The target was GrlR, a negative regulator of the type III secretion system, from Alcaligenaceae. The site was a patch of β-strands with an adjoining loop, and the binder was a nanobody.

Target sequence, possibly a single domain: MDNGFYATVIADSKAHAGVTVVEDNKVRGGDAHYLYSGTIQANGSDEIVANLKIKAYTAVDQSFGTDENSFELSLMGSKTETGFRLTGYSPSGREIVIDARKIANIDLGF

Starting nanobody: EVQLLESGGGEVQPGGSLRLSCAASGFTFSSYSMSWYRQAPGKQREWVSVIAINGWAFYAESVKGRFTISRDNAKNTLYLQMSSLRAEDTAVYYCAKEKNEDDPRPDDEEFYWGQGTLVTVKP

Folding the sequences together gives this model.
């Protein structure tokens, strides 16, 4: 996976826009309500596999369809022209789609 | 019109294996994601696994690494291969049709899944 800063939209709510760093197949990031950490890697040609831990740091909203403050997601997806798109399912079976667009290299270069 | 018929349940010892099948009719099977749910006595129905149209499989954390979902579009059949079974896996297992378009999720489970098949893992 390309290292960089990614603008991410997580779950099926546009209110969950955030920034995520990908570096050496590790993911770290967050939005206004949740922290994300885990792994992301290419599996073969275009297939991407990610495993994320999600933890609330403010009041839980229901964007992931769960009452849990902490949970894990396994996601699969593909590269796009500007980043990647992942699909996973919450602990309750609700589909979660993550769109990520690379917006900067890890070193911001200014 | 949608009909889902689960089979393959039974009694098994801890650590054992079972393969569940779900025969589907009344819709274009290959055009939909398909899932398994289960309901233990006195518990709410819980999601177990889903297989997308493109063959990507996703699992609840409690079954990941032990269960494998698969489908055969030529036979209109969904499968759940269960291994390393535990007492907490005892439940009635239901096959369900998911949506692949803008349609809302079903609110009435009786319209989108069958009667279920009982899996009993002896203590």
């Amino acid at each position: 996976m390309d290292n960089g800063f990614y603008a991410t939209v997580i779950a099926d709510s546009k209110a969950h826009a955030g920034v995520t760093v990908v570096e050496d197949n590790k993911v770290r990031g967050g939005d206004a309500h949740y922290l994300y950490s885990g792994t992301i890697q290419a599996n073969g040609s275009d297939e991407i596999v990610a495993n994320l831990k999600i933890k609330a740091y403010t009041a839980v909203d229901q964007s992931f369809g769960t009452d849990e403050n902490s949970f894990e997601l396994s996601l699969m997806g593909s590269k796009t022209e500007t980043g990647f798109r992942l699909t996973g399912y919450s602990p309750s079976g609700r589909e979660i789609v993550i769109d990520a667009r690379k917006i900067a290299n890890i070193d911001l270069g200014f | 019109e949608v009909q889902l018929l689960e089979s393959g349940g039974g009694e098994v010892q801890p650590g054992g294996s079972l393969r569940l099948s779900c025969a589907a009719s009344g819709f274009t099977f290959s055009s939909y994601s398909m899932s398994w749910y289960r309901q233990a006595p006195g518990k709410q129905r819980e999601w177990v696994s889903v297989i997308a149209i493109n063959g990507w499989a996703f699992y609840a954390e409690s079954v990941k690494g032990r269960f494998t979902i698969s489908r055969d579009n030529a036979k209109n059949t969904l499968y759940l291969q269960m291994s390393s079974l535990r007492a907490e896996d005892t439940a009635v297992y239901y096959c369900a049709k998911e949506k692949n378009e803008d349609d809302p999720r079903p609110d009435d489970e009786e319209f989108y899944w069958g009667q279920g098949t009982l899996v009993t893992v002896k203590p």

On the target, E47, S74 to S78, T87 to S90 and G93 to E95 lay in strands, with P91 and S92 in the loop. Numbering is sequential along each chain and follows no antibody scheme. All structures and binding outcomes were predicted by a computer model, and none was measured.

## Mutant 1: W56F

The starting nanobody, the current lead at the outset, had no reliable pose on the target, so the contacts of its CDR2 residue W56 were unknown. Phenylalanine there was predicted to impair binding. The mutant's pose was also uncertain, leaving no structural explanation.

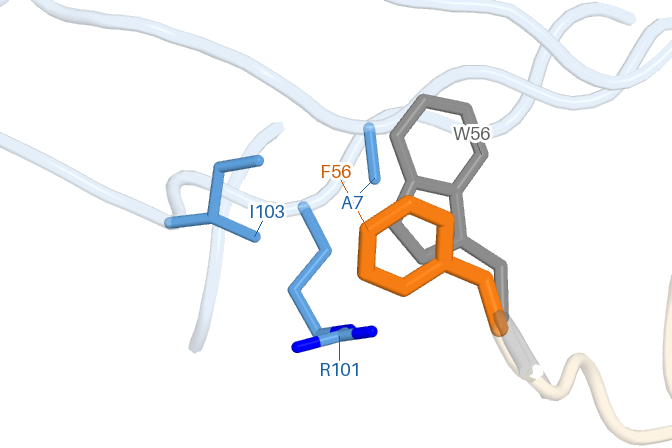
W56F near target A7, R101 and I103, with the old binder laid onto the new pose, the old side chain gray, the new one orange and target residues blue. The close-ups each come from a single predicted structure, whose polar contacts are dashed; the text goes by what most predictions agree on, which may be fewer bonds.

## Mutant 2: W56Q

Glutamine replaced the same tryptophan, exchanging its rings for a flexible polar amide. The predicted effect was negative. No dependable pose emerged, though hydrogen-bonding ability alone seemed a poor substitute for tryptophan.

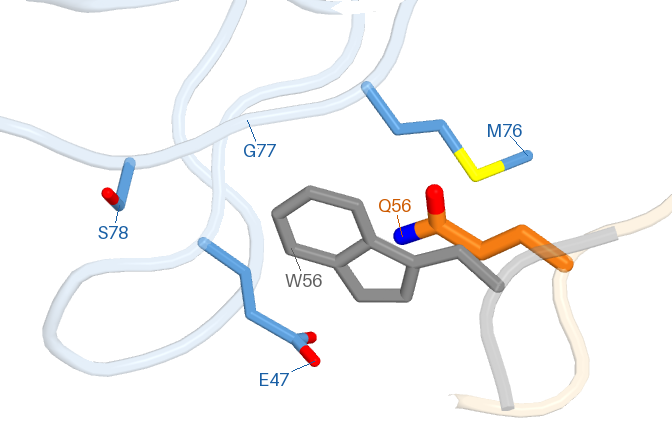
W56Q beside target E47, M76, G77 and S78.

## Mutant 3: F58L

Also in CDR2, F58, whose contacts were likewise unknown, became leucine. This mutant was less likely to bind, by the model. It could not be placed reliably, so a need for the ring was only a guess.

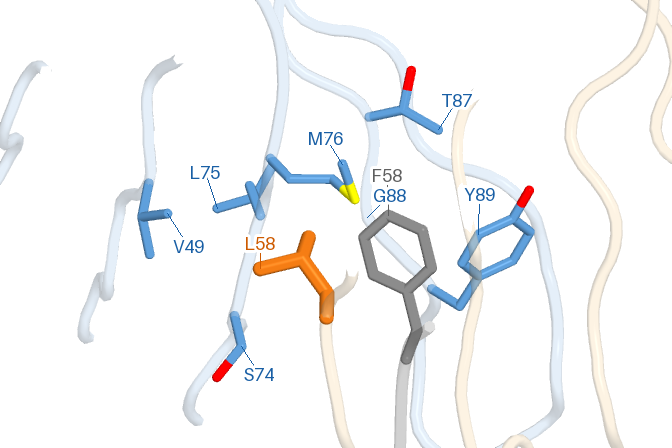
F58L among target residues including L75, M76, T87 and Y89.

## Mutant 4: W56F and R105S

W56F was combined with R105S, which removed a positive charge from CDR3. Together they were predicted to impair binding. With no settled pose, and W56F already unfavorable alone, the serine's role was unclear.

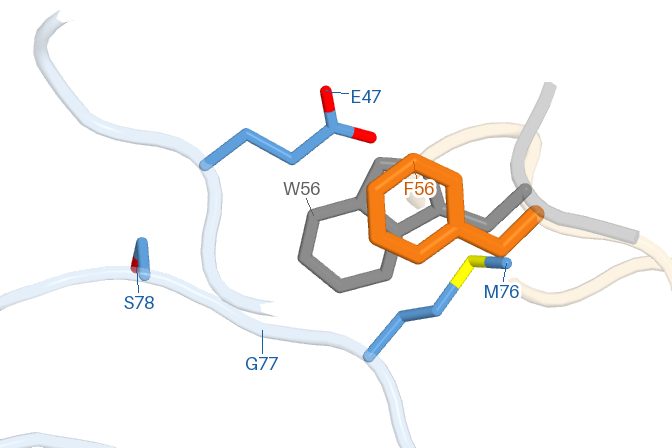
W56F with target E47, M76, G77 and S78.

## Mutant 5: W56Y

W56 became tyrosine, another aromatic able to donate a hydrogen bond. By the model, binding became less likely. The pose stayed unresolved, but tryptophan's size or shape may have mattered beyond its aromatic character.

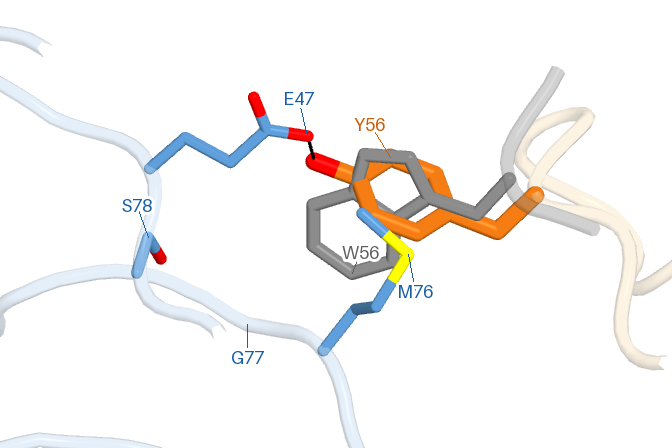
W56Y beside target E47, M76, G77 and S78.

## Mutant 6: W56F and R105Y

Here W56F was paired with tyrosine in place of the CDR3 arginine. The pair had a negative predicted effect. There were no trustworthy contacts to explain it, and the starting nanobody remained the current lead.

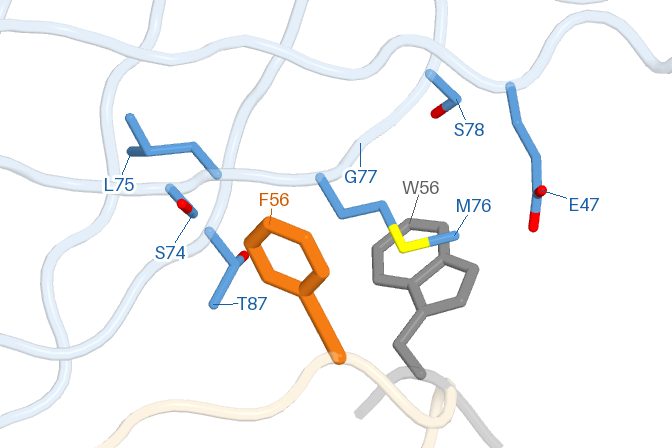
W56F among target residues including E47, M76, G77 and T87.

## Mutant 7: E98K

E98K turned a negative charge positive at the base of CDR3, where the glutamate's contacts were unknown. It was predicted to improve binding, and this mutant became the current lead. The nanobody now took a defined pose, with K98 just grazing target E95. Replacing an acid near another acid plausibly turned repulsion into attraction.

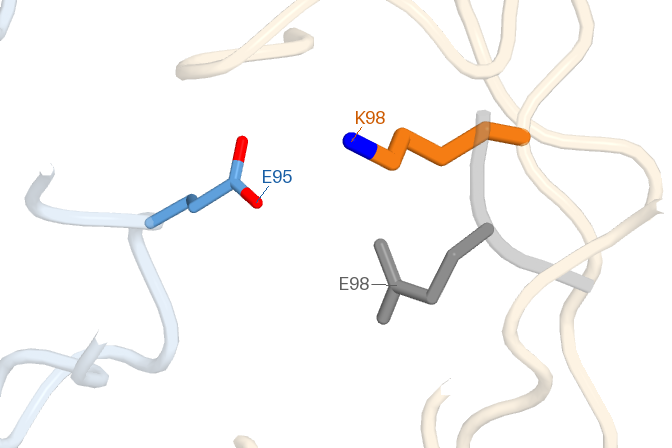
E98K with target E95.

## Mutant 8: W56M

In the current lead, W56 hydrogen-bonded to target E47 and rested against target M76 and G77. Changing it to methionine made binding far less likely, by the model, and the defined pose was lost. Methionine has neither the indole NH nor its broad, flat face, so it probably could fill neither role.

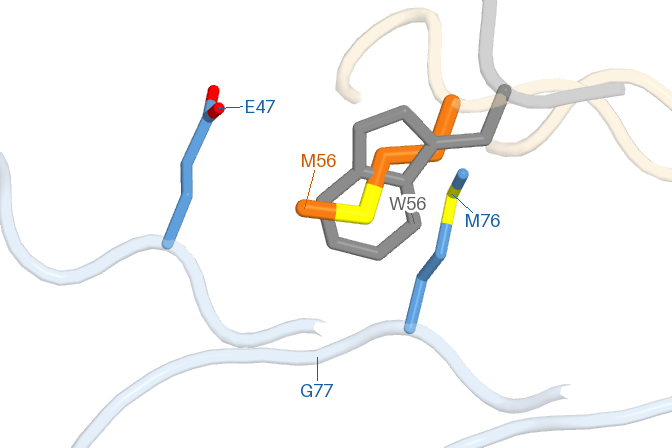
W56M beside target E47, M76 and G77.

## Mutant 9: A57G

A57 in CDR2, which only brushed target M76, became glycine. The predicted effect was negative, and the placement became uncertain. So slight a contact hardly explained this, but glycine may have loosened the backbone between the binder's W56 and F58.

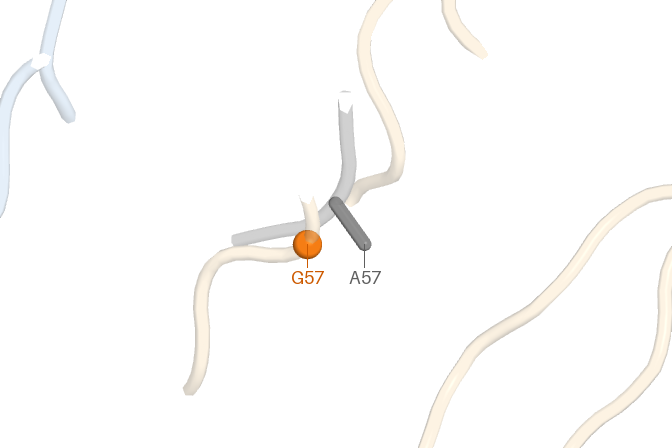
A57G, with no target residue near enough to draw.

## Mutant 10: W56Y and R105Y

Tyrosines replaced both W56, which touched target E47, M76 and G77, and R105, which lay against the similarly charged target R94. The mutant was predicted to bind less well and had no reliable pose. Since W56Y had been unfavorable alone in the starting nanobody, it may have contributed, while R105Y's share was unknown.

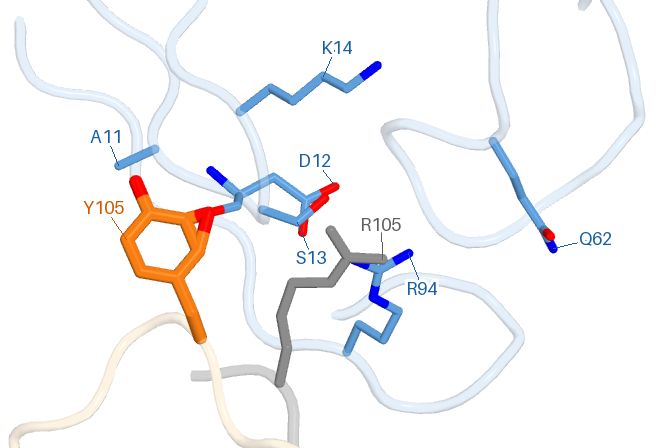
R105Y among target residues including D12, S13, Q62 and R94.

## Mutant 11: R105K

R105, lying against target R94, was changed to lysine alone. Predicted binding was essentially unchanged, and the current lead was kept. K105 still touched R94, without the close approach of like charges. The arginine's guanidinium group apparently offered no special advantage.

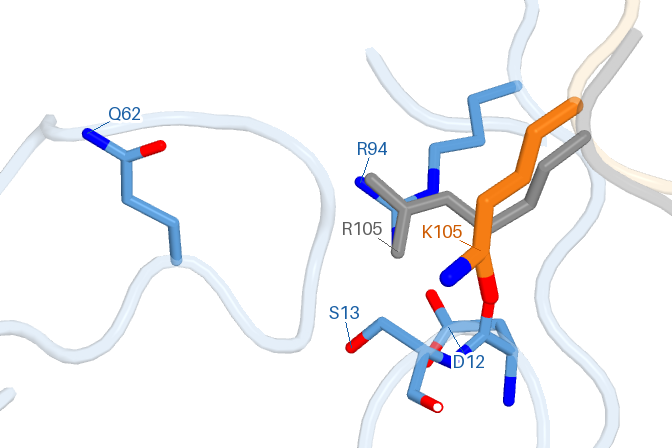
R105K with target D12, S13, Q62 and R94.

## Mutant 12: F58L and R105A

Leucine replaced F58, which sat against target M76, T87, G88 and Y89, while alanine replaced R105 beside target R94. The predicted effect was strongly negative, and no clear pose remained. Loss of the ring was a plausible cause, given the earlier F58L result, although the alanine could also have contributed.

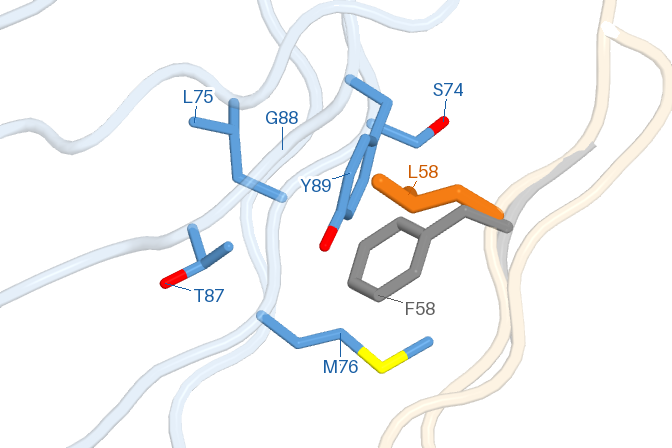
F58L laid onto the earlier design's pose, with target S74 to M76 and T87 to Y89.

## Mutant 13: A52L and E110Y

A52 in CDR2 became leucine and E110 in CDR3 became tyrosine; neither old residue had a consistent target contact. The pair was predicted to improve binding, and both joined E98K in the current lead.

L52 reached target Y89, whereas Y110 found no lasting partner. CDR3 contacts shifted too: P104 now touched target E95, P106 met target G93 and R94, and R105 left R94. Added hydrophobic packing and relief of charge repulsion were both plausible reasons, but neither mutation was tested alone.

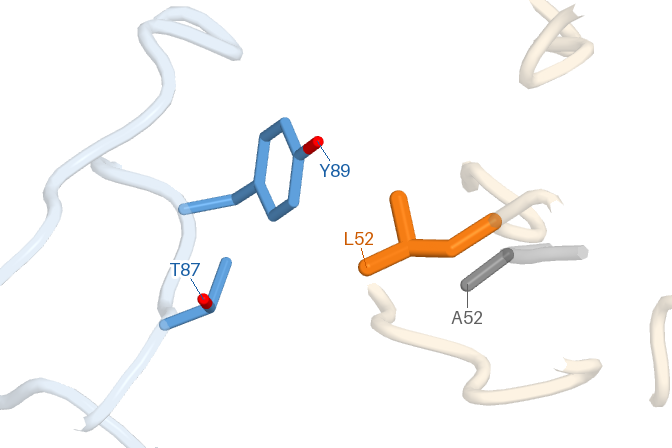
A52L beside target T87 and Y89.

## Mutant 14: F58W

F58, now nestled against target L75, M76, T87, G88 and Y89, was enlarged to tryptophan. By the model, this mutant was less likely to bind. W58 kept M76, G88 and Y89 and hydrogen-bonded to the backbone of target S74, but lost L75 and T87. The binder's K64 also lost its hydrogen bond to S74. The larger ring probably fitted the patch less well.

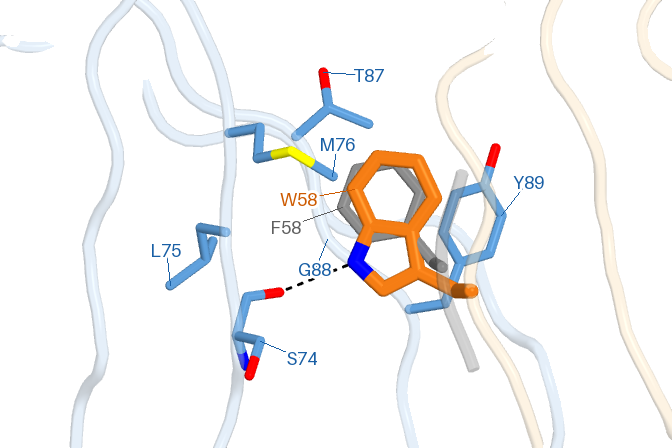
F58W with target S74 to M76 and T87 to Y89.

## Mutant 15: I53K

Lysine replaced I53, a CDR2 residue with no persistent target contact. The predicted effect was positive, and I53K was carried into the current lead. K53 had no persistent contact either, so the interface did not explain the gain. An indirect effect on loop shape or overall charge was possible.

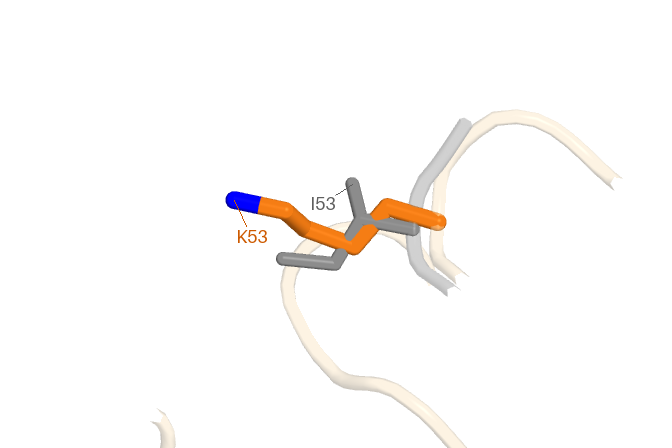
I53K, with no target residue close enough to show.

## Mutant 16: F58G

F58G removed the side chain that lay across target L75, M76 and T87 to Y89. This was predicted to impair binding severely. The nanobody could no longer be placed with confidence, probably because glycine left that patch uncovered and made the backbone more flexible.

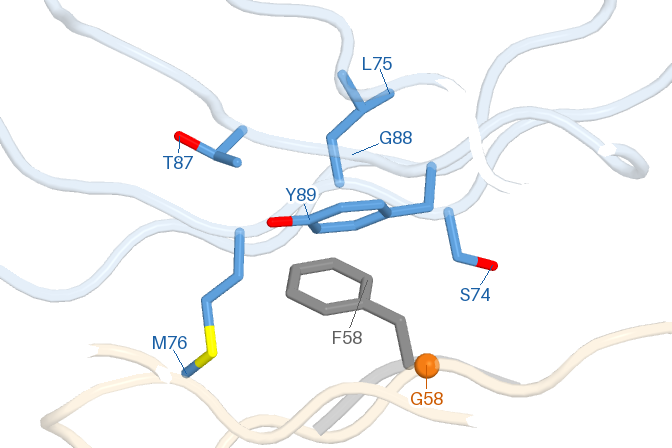
F58G with target S74 to M76 and T87 to Y89.

## Mutant 17: W56S and F58M

Serine replaced W56, the partner of target E47, M76 and G77, and methionine replaced F58 on the neighboring patch. Binding became far less likely, by the model, with no dependable pose. Removing both rings presumably cost much of the packing, though the two effects could not be separated.

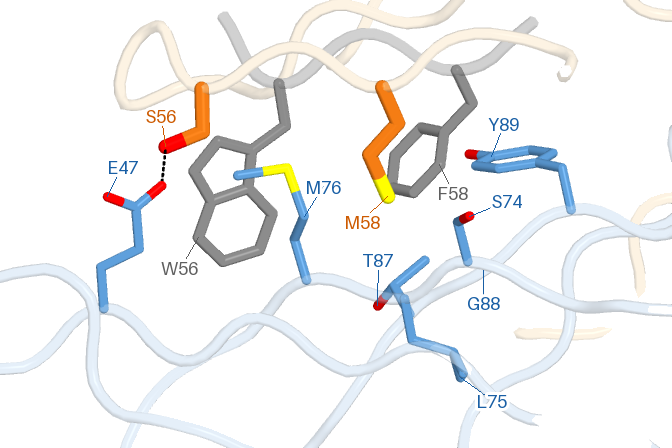
W56S and F58M among target residues including E47, M76, T87 and Y89.

## Mutant 18: F58I

F58, spanning target L75, M76 and T87 to Y89, became the hydrophobic, β-branched isoleucine. The mutation had a large negative predicted effect. I58 touched only Y89, the binder's P106 lost target S92, and its E61 came near the similarly charged target E72. Hydrophobicity alone seemed insufficient without the reach and flatness of a phenyl ring.

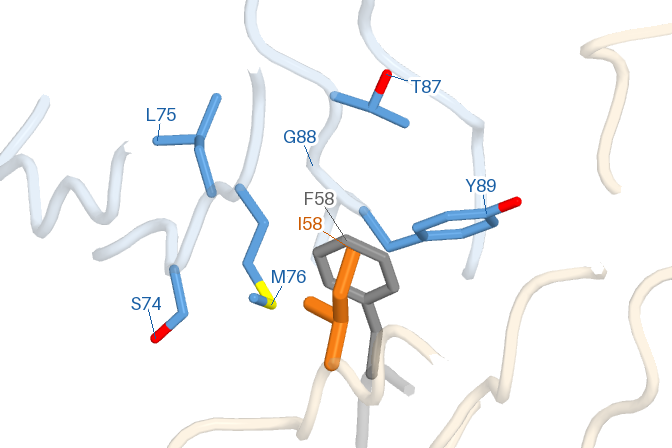
F58I with target S74 to M76 and T87 to Y89.

## Mutant 19: V50M

V50 in CDR2, which pressed against target Y89, was lengthened to methionine. This was predicted to impair binding greatly. M50 still touched Y89, so the contacts gave no explanation, though a longer side chain may have crowded its neighbors around that tyrosine.

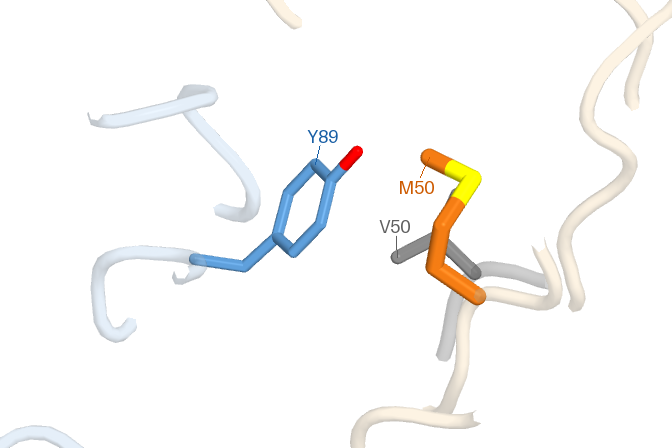
V50M beside target Y89.

## What the predictions favored

The best design was mutant 15, carrying A52L, I53K, E98K and E110Y. By the model, it was far more likely to bind than the start, although its interface was predicted with only moderate confidence.

Its sequence: EVQLLESGGGEVQPGGSLRLSCAASGFTFSSYSMSWYRQAPGKQREWVSVILKNGWAFYAESVKGRFTISRDNAKNTLYLQMSSLRAEDTAVYYCAKKKNEDDPRPDDEYFYWGQGTLVTVKP

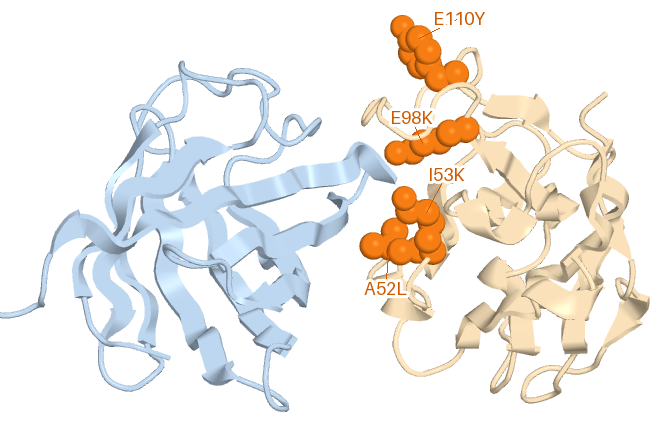
The whole final complex, with the target pale blue, the binder pale orange and side chains that differ from the start as orange spheres.

The predictions favored two CDR2 aromatics at the core of the interface. Tryptophan at 56 covered target M76 and G77 while hydrogen-bonding to target E47, and phenylalanine at 58 spanned target L75, M76 and T87 to Y89. The binder's compact V50, its L52 and its framework W47 added hydrophobic packing around target Y89.

Around this core, the model preferred lysine to glutamate at 98, where it formed a salt bridge with target E95 in the best design. The binder's K64 hydrogen-bonded to target S74, its P104 made a backbone hydrogen bond with target E95, and its P106 lay along target S92 to R94. Lysine was favored over isoleucine at 53 without a steady contact, and was about equal to arginine at 105.

The predictions argued against smaller residues at binder position 56, nonaromatic residues or a bulkier ring at 58, glycine at 57 and methionine at 50.